Q: How does a small helical binder grip a site where charged side chains mingle with prolines and glycine-bearing loops? The target is the cupin fold metalloprotein WbuC from Pseudomonadota, and the binder has 78 residues.

Target: MRVIEASELAELSARAAQLPRRRLNLNLHGEPADPVQRMVIAFEPDTYIRAHRHPAQFETFILLQGRCSLLTFAEDGAVERRIELADDATRVVEIPAGTWHSLVSGAPGTQVVEVKPGPYQPTTEADFAAWAPPEGHAAAAACRDWIRGCRIGERFNFQG

Starting binder: MTEEERKEAIEYFIAVVEDAIDDAGRAYKKPGDIEEYKAKLRELAAQLRALYNSGEPFSEEKLARARAIADKMDPYDI

Here is the predicted structure of the unmutated complex.
């Protein structure tokens, strides 16, 4: 049995806020081969999550604390759905395999639980959205800010 | 990207890999030797720093090489 205390979750967010990526995972599964991946993701408002897909894996997101937005995109990058996760609103969302998506934190200390099938599969370049700047790119902050404010049908313009 | 932006991107990759060394045993633990995982990250950081300090211009090719090194940091191994 594994019990995650509130102090451990608080430490996770405090550390995430100090990291260059402003995010940190706490994996509950013991190894990459586990048939079910489960993790706590701590991420901050300035975290950039590049839009991506998992061709063979669904993902369930459960809000633990804070608030965030889940966005889904068409193949060409147009926003299809925007789901706001918050204590007094939606707390749970599941996206099917192959869905282009990203998240953006709306509050310091935001945490979600992510569940998806195993085994672990790293995301390859083909499964990152070509219209989204790669992590570390100068345009990444602008893309994150666009994800925070974008509406259904809008696209981000990235020149590479 | 400008040459300065490519330089900053490589600095970012170095920071990401080096800070992950301290978290390898805190955020994600594998059965076995955590020191082996830290040694992998130190090697990747050393490769990034050698490329950064090579004296070569911060071209698109240098950035692509740096990204390829950073991508060897498997998030699962942290």
């Amino acid at each position: 049995m594994r019990v995650i205390e509130a102090s451990e979750l608080a430490e996770l967010s405090a550390r995430a806020a100090q990291l260059p990526r402003r995010r940190l995972n706490l994996n509950l599964h013991g190894e990459p081969a586990d048939p079910v991946q489960r993790m706590v993701i701590a991420f901050e408002p300035d975290t950039y999550i590049r839009a991506h897909r998992h061709p063979a894996q669904f993902e369930t997101f459960i809000l633990l604390q804070g608030r965030c937005s889940l966005l889904t995109f068409a193949e060409d990058g147009a926003v299809e759905r925007r789901i706001e996760l918050a204590d007094d609103a939606t707390r749970v969302v599941e996206i099917p395999a192959g869905t282009w998506h990203s998240l953006v934190s709306g509050a310091p200390g935001t945490q979600v639980v992510e569940v998806k099938p195993g085994p672990y599969q790293p995301t390859t370049e083909a499964d990152f959205a070509a219209w989204a700047p790669p992590e570390g790119h100068a345009a990444a902050a602008a893309c994150r800010d666009w994800i925070r404010g974008c509406r259904i049908g809008e696209r981000f313009n990235f020149q590479g | 990207m400008t040459e300065e932006e490519r330089k900053e991107a490589i600095e970012y990759f170095i920071a990401v890999v080096e800070d992950a060394i301290d978290d390898a045993g805190r955020a994600y633990k594998k059965p076995g030797d955590i020191e082996e995982y830290k040694a992998k990250l130190r090697e990747l950081a050393a490769q990034l720093r050698a490329l950064y300090n090579s004296g070569e211009p911060f071209s698109e090719e240098k950035l692509a090489r740096a990204r390829a090194i950073a991508d060897k940091m498997d998030p699962y191994d942290i």

A: It must cover nonpolar surface while leaving polar groups access to partners or water. All structures and binding effects here are computed, not measured, and may be mistaken.

Q: What does changing binder Tyr12 to Asn do?

A: This helix 1 tyrosine lies against target Pro20, Glu135 and Gly136, hydrogen-bonding to Glu135. The edit is predicted to be strongly deleterious. The variant cannot be placed reliably, perhaps because asparagine is too small to bridge the two target loops.

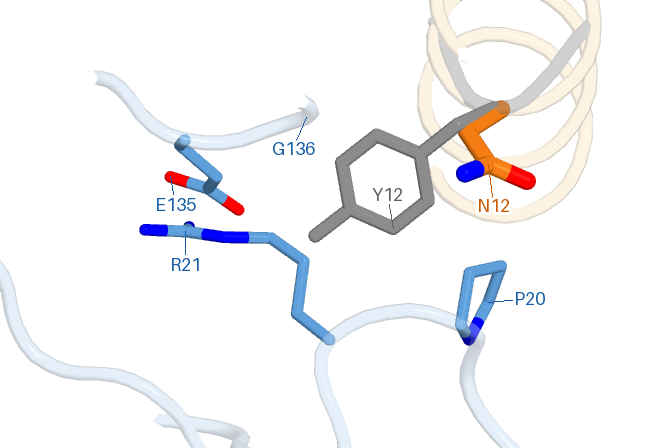
Tyr12 to Asn overlaid on the earlier pose, with the old side chain gray, the new orange, and target Pro20, Arg21, Glu135 and Gly136 blue. Dashes in these pictures mark polar contacts in a single prediction; only those that persist from model to model count as bonds in the text.

Q: And Glu5 to Gln?

A: Glu5, early in helix 1, touches target Ala138. The predicted effect is neutral. Glutamine keeps that contact, suggesting the charge is dispensable, and binder Tyr76 gains a backbone hydrogen bond to target Asn27.

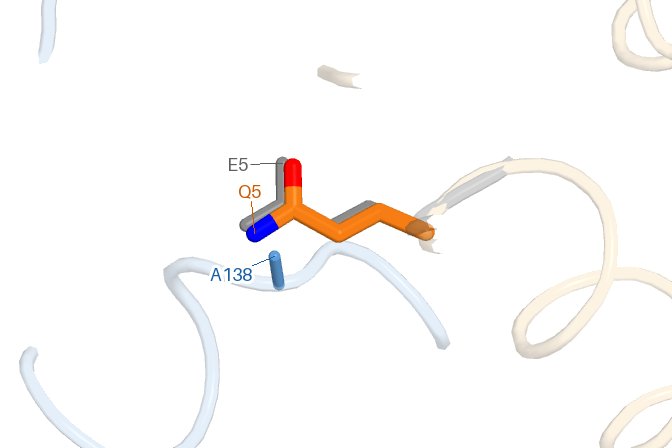
Glu5 to Gln beside target Ala138.

Q: Ala9 to Gln, one turn along?

A: Ala9 just grazes target Gly136. The variant underperforms badly in silico. Glutamine meets Gly136 and hydrogen-bonds to the target's Glu135 backbone, but binder Val16, Arg26 and Tyr76 lose contacts, so its bulk may displace the helix.

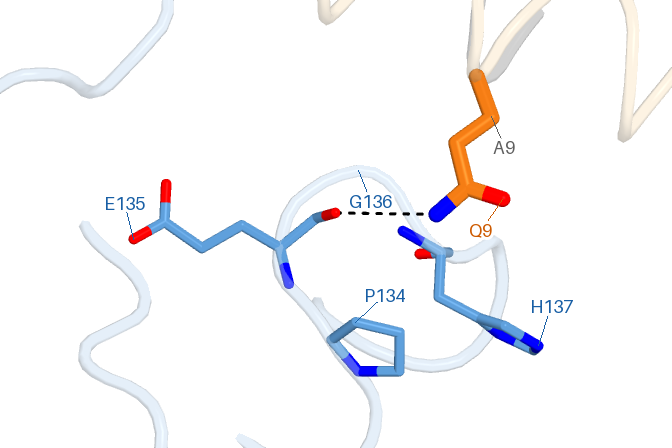
Ala9 to Gln near target Pro134 through His137.

Q: What about Asp23 to Trp?

A: Asp23, on helix 1, forms a salt bridge with target Arg15 and touches Leu24. The edit is predicted to destabilize the complex. Tryptophan rests on target Arg15 and Leu19, which apparently cannot repay the lost charge pairing.

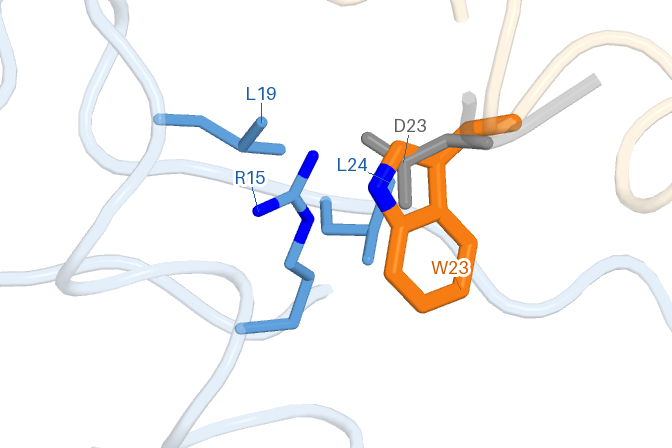
Asp23 to Trp with target Arg15, Leu19 and Leu24.

Q: Tyr12 to Val together with Asp19 to Gln?

A: Both original residues touch target Pro20, and Tyr12 also reaches Glu135 and Gly136. The predicted effect is strongly negative, and no dependable binding arrangement emerges. Losing the ring again is a plausible cause, though the edits are not separated.

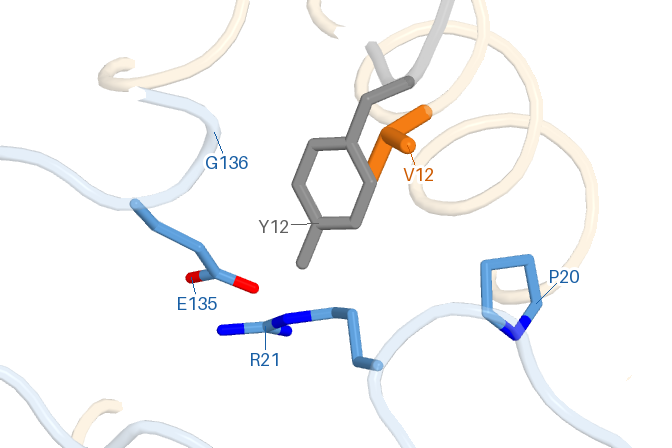
Tyr12 to Val with target Pro20, Arg21, Glu135 and Gly136.

Q: Phe13 to Lys?

A: Phe13, in helix 1, only brushes target Glu135 and Gly136. Lysine is predicted to be highly deleterious. It still skims Glu135, while binder Val16, Arg26 and Tyr76 lose contacts. The ring may support the binder's fold or orientation.

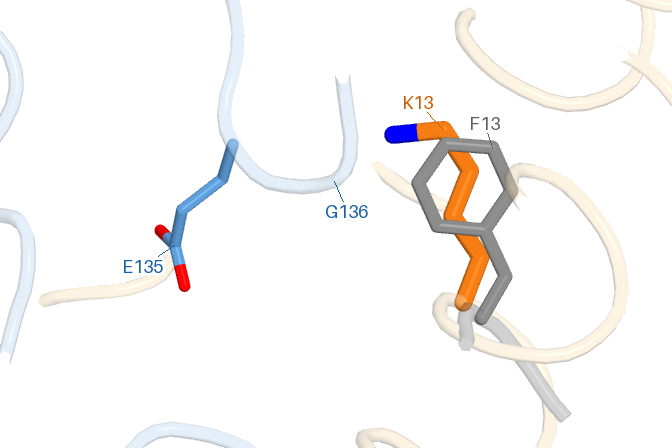
Phe13 to Lys near target Glu135 and Gly136.

Q: How about Met1 to Tyr with Arg26 to Met?

A: The terminal Met1 touches target His137, and Arg26 in helix 1 pairs with target Glu11. This step underperforms by a wide margin in silico. Tyr1 keeps the His137 contact, while Met26 trades the salt bridge for target Leu12, Leu24 and a backbone hydrogen bond with Asn27. Binder Val16 also leaves target Pro20. These losses may matter, but neither edit can be singled out.

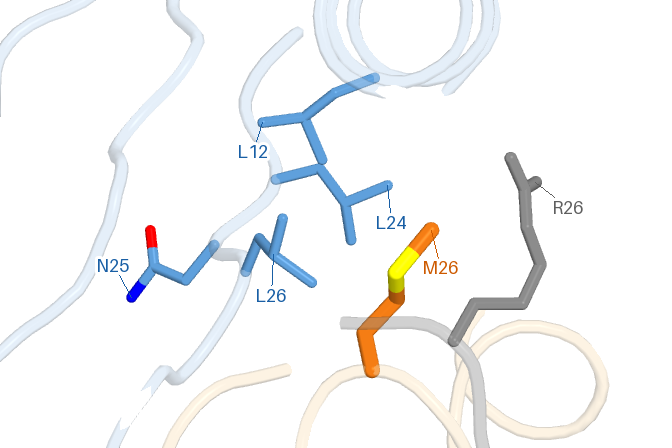
Arg26 to Met, with the old binder overlaid on the new pose, near target Leu12, Leu24 and Leu26.

Q: Asp74 to Ala, in the binder's tail?

A: Asp74 hydrogen-bonds to target Tyr120. The edit is predicted to be neutral. Alanine hardly reaches Tyr120 and binder Tyr76 loses contacts, but a new salt bridge from binder Asp77 to target Arg21 may compensate.

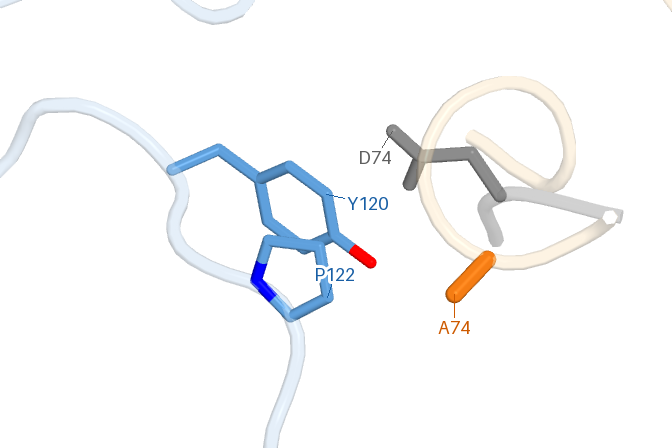
Asp74 to Ala beside target Tyr120 and Pro122.

Q: With the starting sequence still in place, what does Gly55 to Pro do?

A: Gly55 sits in a loop with no lasting target contact. The edit is predicted to be beneficial, and this becomes the working design. Proline also stays off the target, but binder Arg26 gives up target Glu11 for Leu26 and a backbone hydrogen bond with Asn27, and binder Lys29 meets target Gly30. Proline restricts backbone motion, so a stiffer loop may help indirectly.

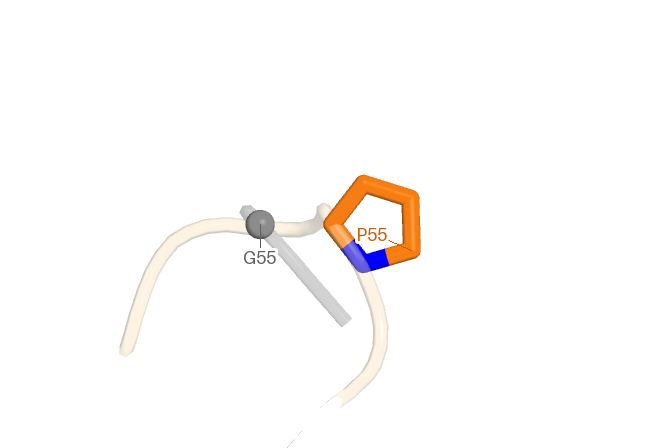
Gly55 to Pro, with no target residue near enough to show.

Q: Ile78 to Glu?

A: This terminal residue lightly brushes target Arg21, Leu24 and Asn25. Performance in silico is about level, so isoleucine stays. Glutamate reaches target Thr123, suggesting an adaptable chain end.

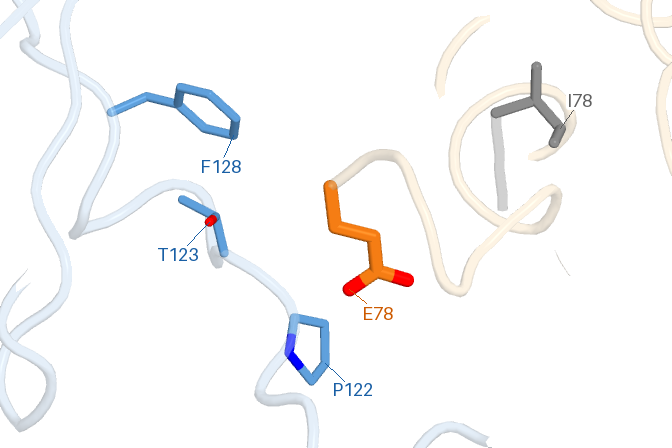
Ile78 to Glu, with the old binder overlaid on the new pose, near target Pro122, Thr123 and Phe128.

Q: Ala27 to Leu plus Tyr76 to His?

A: Ala27, in helix 1, makes a backbone hydrogen bond to target Asn27, and Tyr76 now only skims target Asn25, Asn27 and Tyr120. The pair is predicted to stabilize the complex, and both join the working design. Leu27 keeps the backbone bond, His76 settles against target Pro32 and Tyr120, and binder Asp77 engages target Arg21 and Arg23. A better-seated tail could explain the gain, though neither edit earns the credit alone.

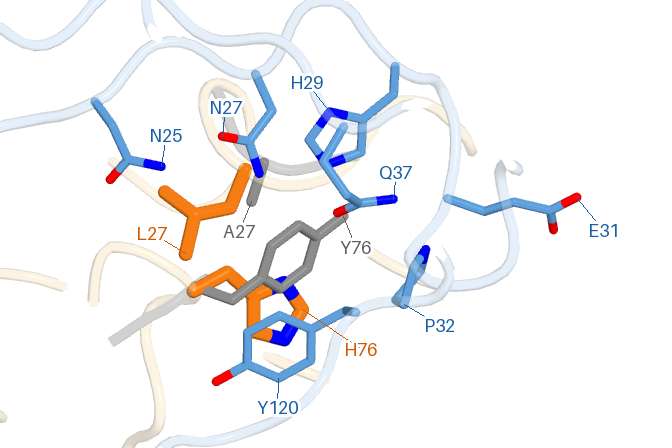
Tyr76 to His and Ala27 to Leu near target Asn27, Pro32 and Tyr120.

Q: What happens with Arg26 to Tyr?

A: Arg26 now touches target Leu24 and Leu26, bonds to the Asn27 backbone, and sits near the like-charged Arg15. The predicted effect is neutral, and arginine stays. Tyrosine removes the repulsion and adds target Leu12, so the retained backbone bond may matter more than either change.

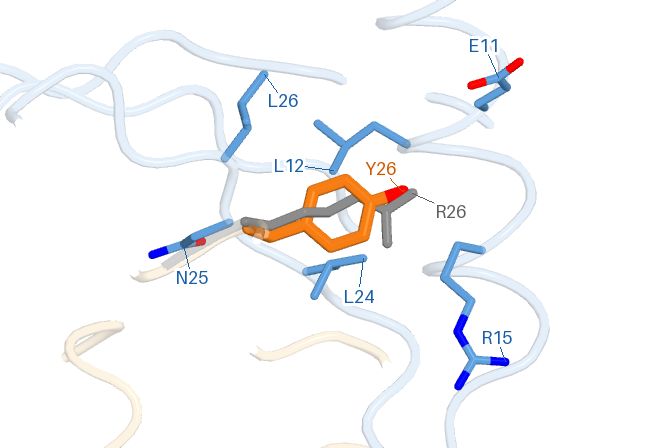
Arg26 to Tyr among target Leu12, Arg15, Leu24 and Leu26.

Q: Leu27 to Glu?

A: Leu27 holds target Asn27 through a backbone hydrogen bond. Glutamate underperforms the working design in silico. It adds a hydrogen bond to Asn27, but binder His76 leaves target Pro32 and Tyr120, and binder Asp77 loses target Arg21. The loosened tail probably outweighs the new bond.

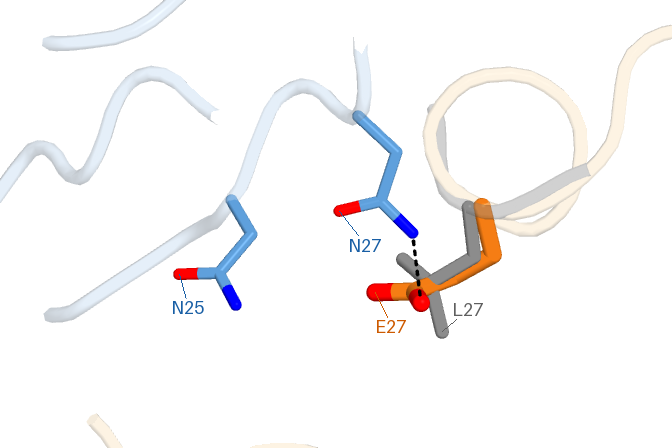
Leu27 to Glu beside target Asn25 and Asn27.

Q: Lys29 to Tyr?

A: Lys29, in the loop after helix 1, rests on target Gly30. The swap is predicted to be neutral and is not kept. Tyrosine makes the same contact, which seems to need no particular chemistry.

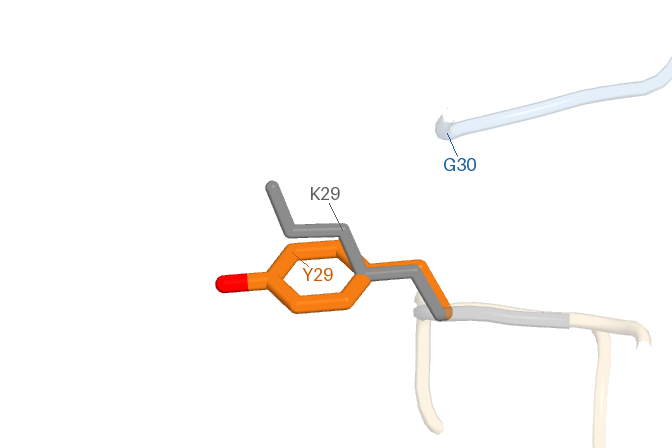
Lys29 to Tyr beside target Gly30.

Q: And Arg26 to Tyr combined with Asp33 to Leu?

A: Arg26 lies against target Leu24 and Leu26, while Asp33 in helix 2 has no regular partner on the target. This step roughly matches the working design in silico and is set aside. Tyr26 again adds target Leu12, Leu33 grazes target Glu31, and binder Lys29 moves from target Gly30 to Arg2. Position 33 seems peripheral.

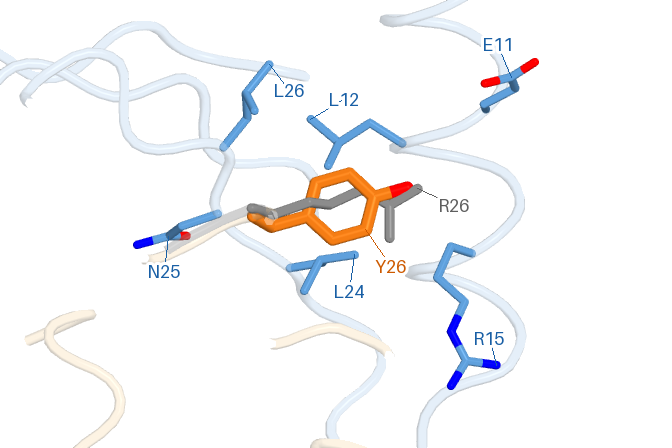
Arg26 to Tyr with target Glu11, Leu12, Leu24 and Leu26.

Q: Asp19 to Ser with Lys29 to Pro?

A: Asp19 touches target Pro20 and makes a backbone hydrogen bond to Arg15, while Lys29 touches target Gly30. The predicted effect is neutral, so neither is adopted. All those contacts survive, probably because none requires a charge.

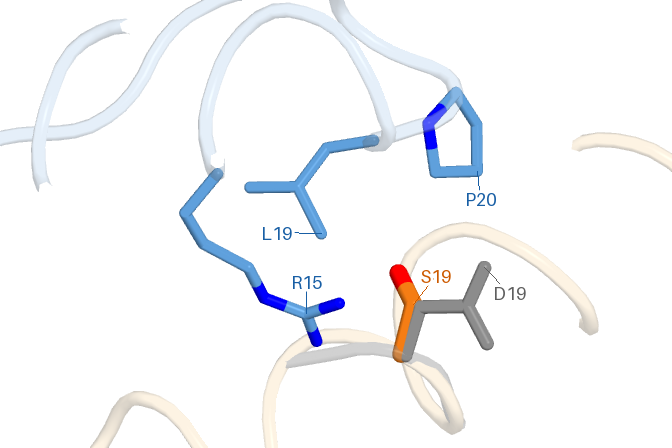
Asp19 to Ser near target Arg15, Leu19 and Pro20.

Q: Ala15 to Pro?

A: Ala15, midway along helix 1, meets target Pro20. The edit is predicted to be neutral, and alanine stays. Proline keeps the contact, and binder Lys29 gains target Arg2. Proline usually strains a helix, and the contacts do not explain this tolerance.

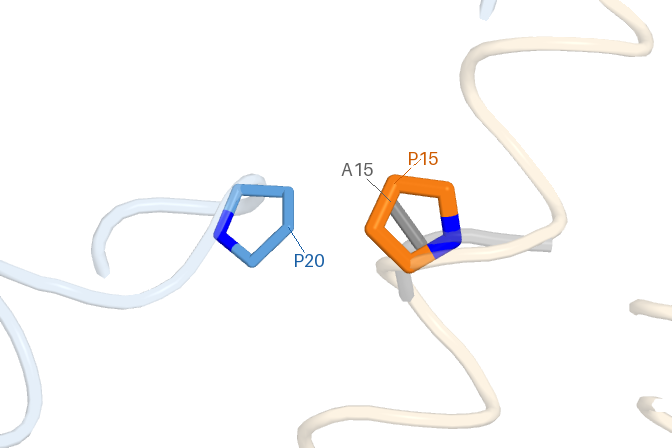
Ala15 to Pro against target Pro20.

Q: Which design comes out best overall?

A: The one carrying Gly55 to Pro, Ala27 to Leu and Tyr76 to His. It far outperforms the start in silico, with a confidently modelled interface.

Final binder: MTEEERKEAIEYFIAVVEDAIDDAGRLYKKPGDIEEYKAKLRELAAQLRALYNSPEPFSEEKLARARAIADKMDPHDI

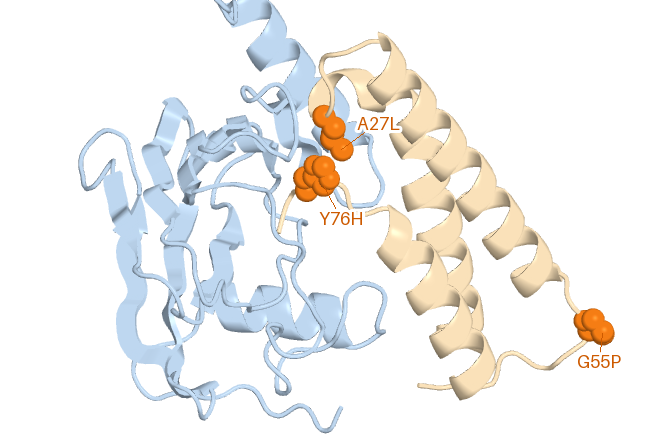
The final complex, with the target pale blue, the binder pale orange and side chains that differ from the start as orange spheres.

Q: So what does this target want from a binder?

A: The predictions favor a helix with tyrosine at 12 spanning target Pro20 and Glu135, a small residue at 9, phenylalanine at 13, and an acid at 23 facing target Arg15. They also favor backbone bonds from binder positions 26 and 27 to target Asn27, and proline in the loop at 55. Leucine at 27 and histidine at 76 are favored as a pair, with the histidine on target Pro32 and Tyr120 and binder Asp77 pairing with target Arg21 and Arg23.

Binder positions 5, 15, 29, 74 and 78 tolerate the replacements tried, as do 19 with serine and 26 with tyrosine. The predictions argue against shrinking Tyr12, enlarging Ala9, putting lysine at 13, trading Asp23 for a bulky ring, or placing glutamate at 27, where an extra hydrogen bond comes with lost tail contacts.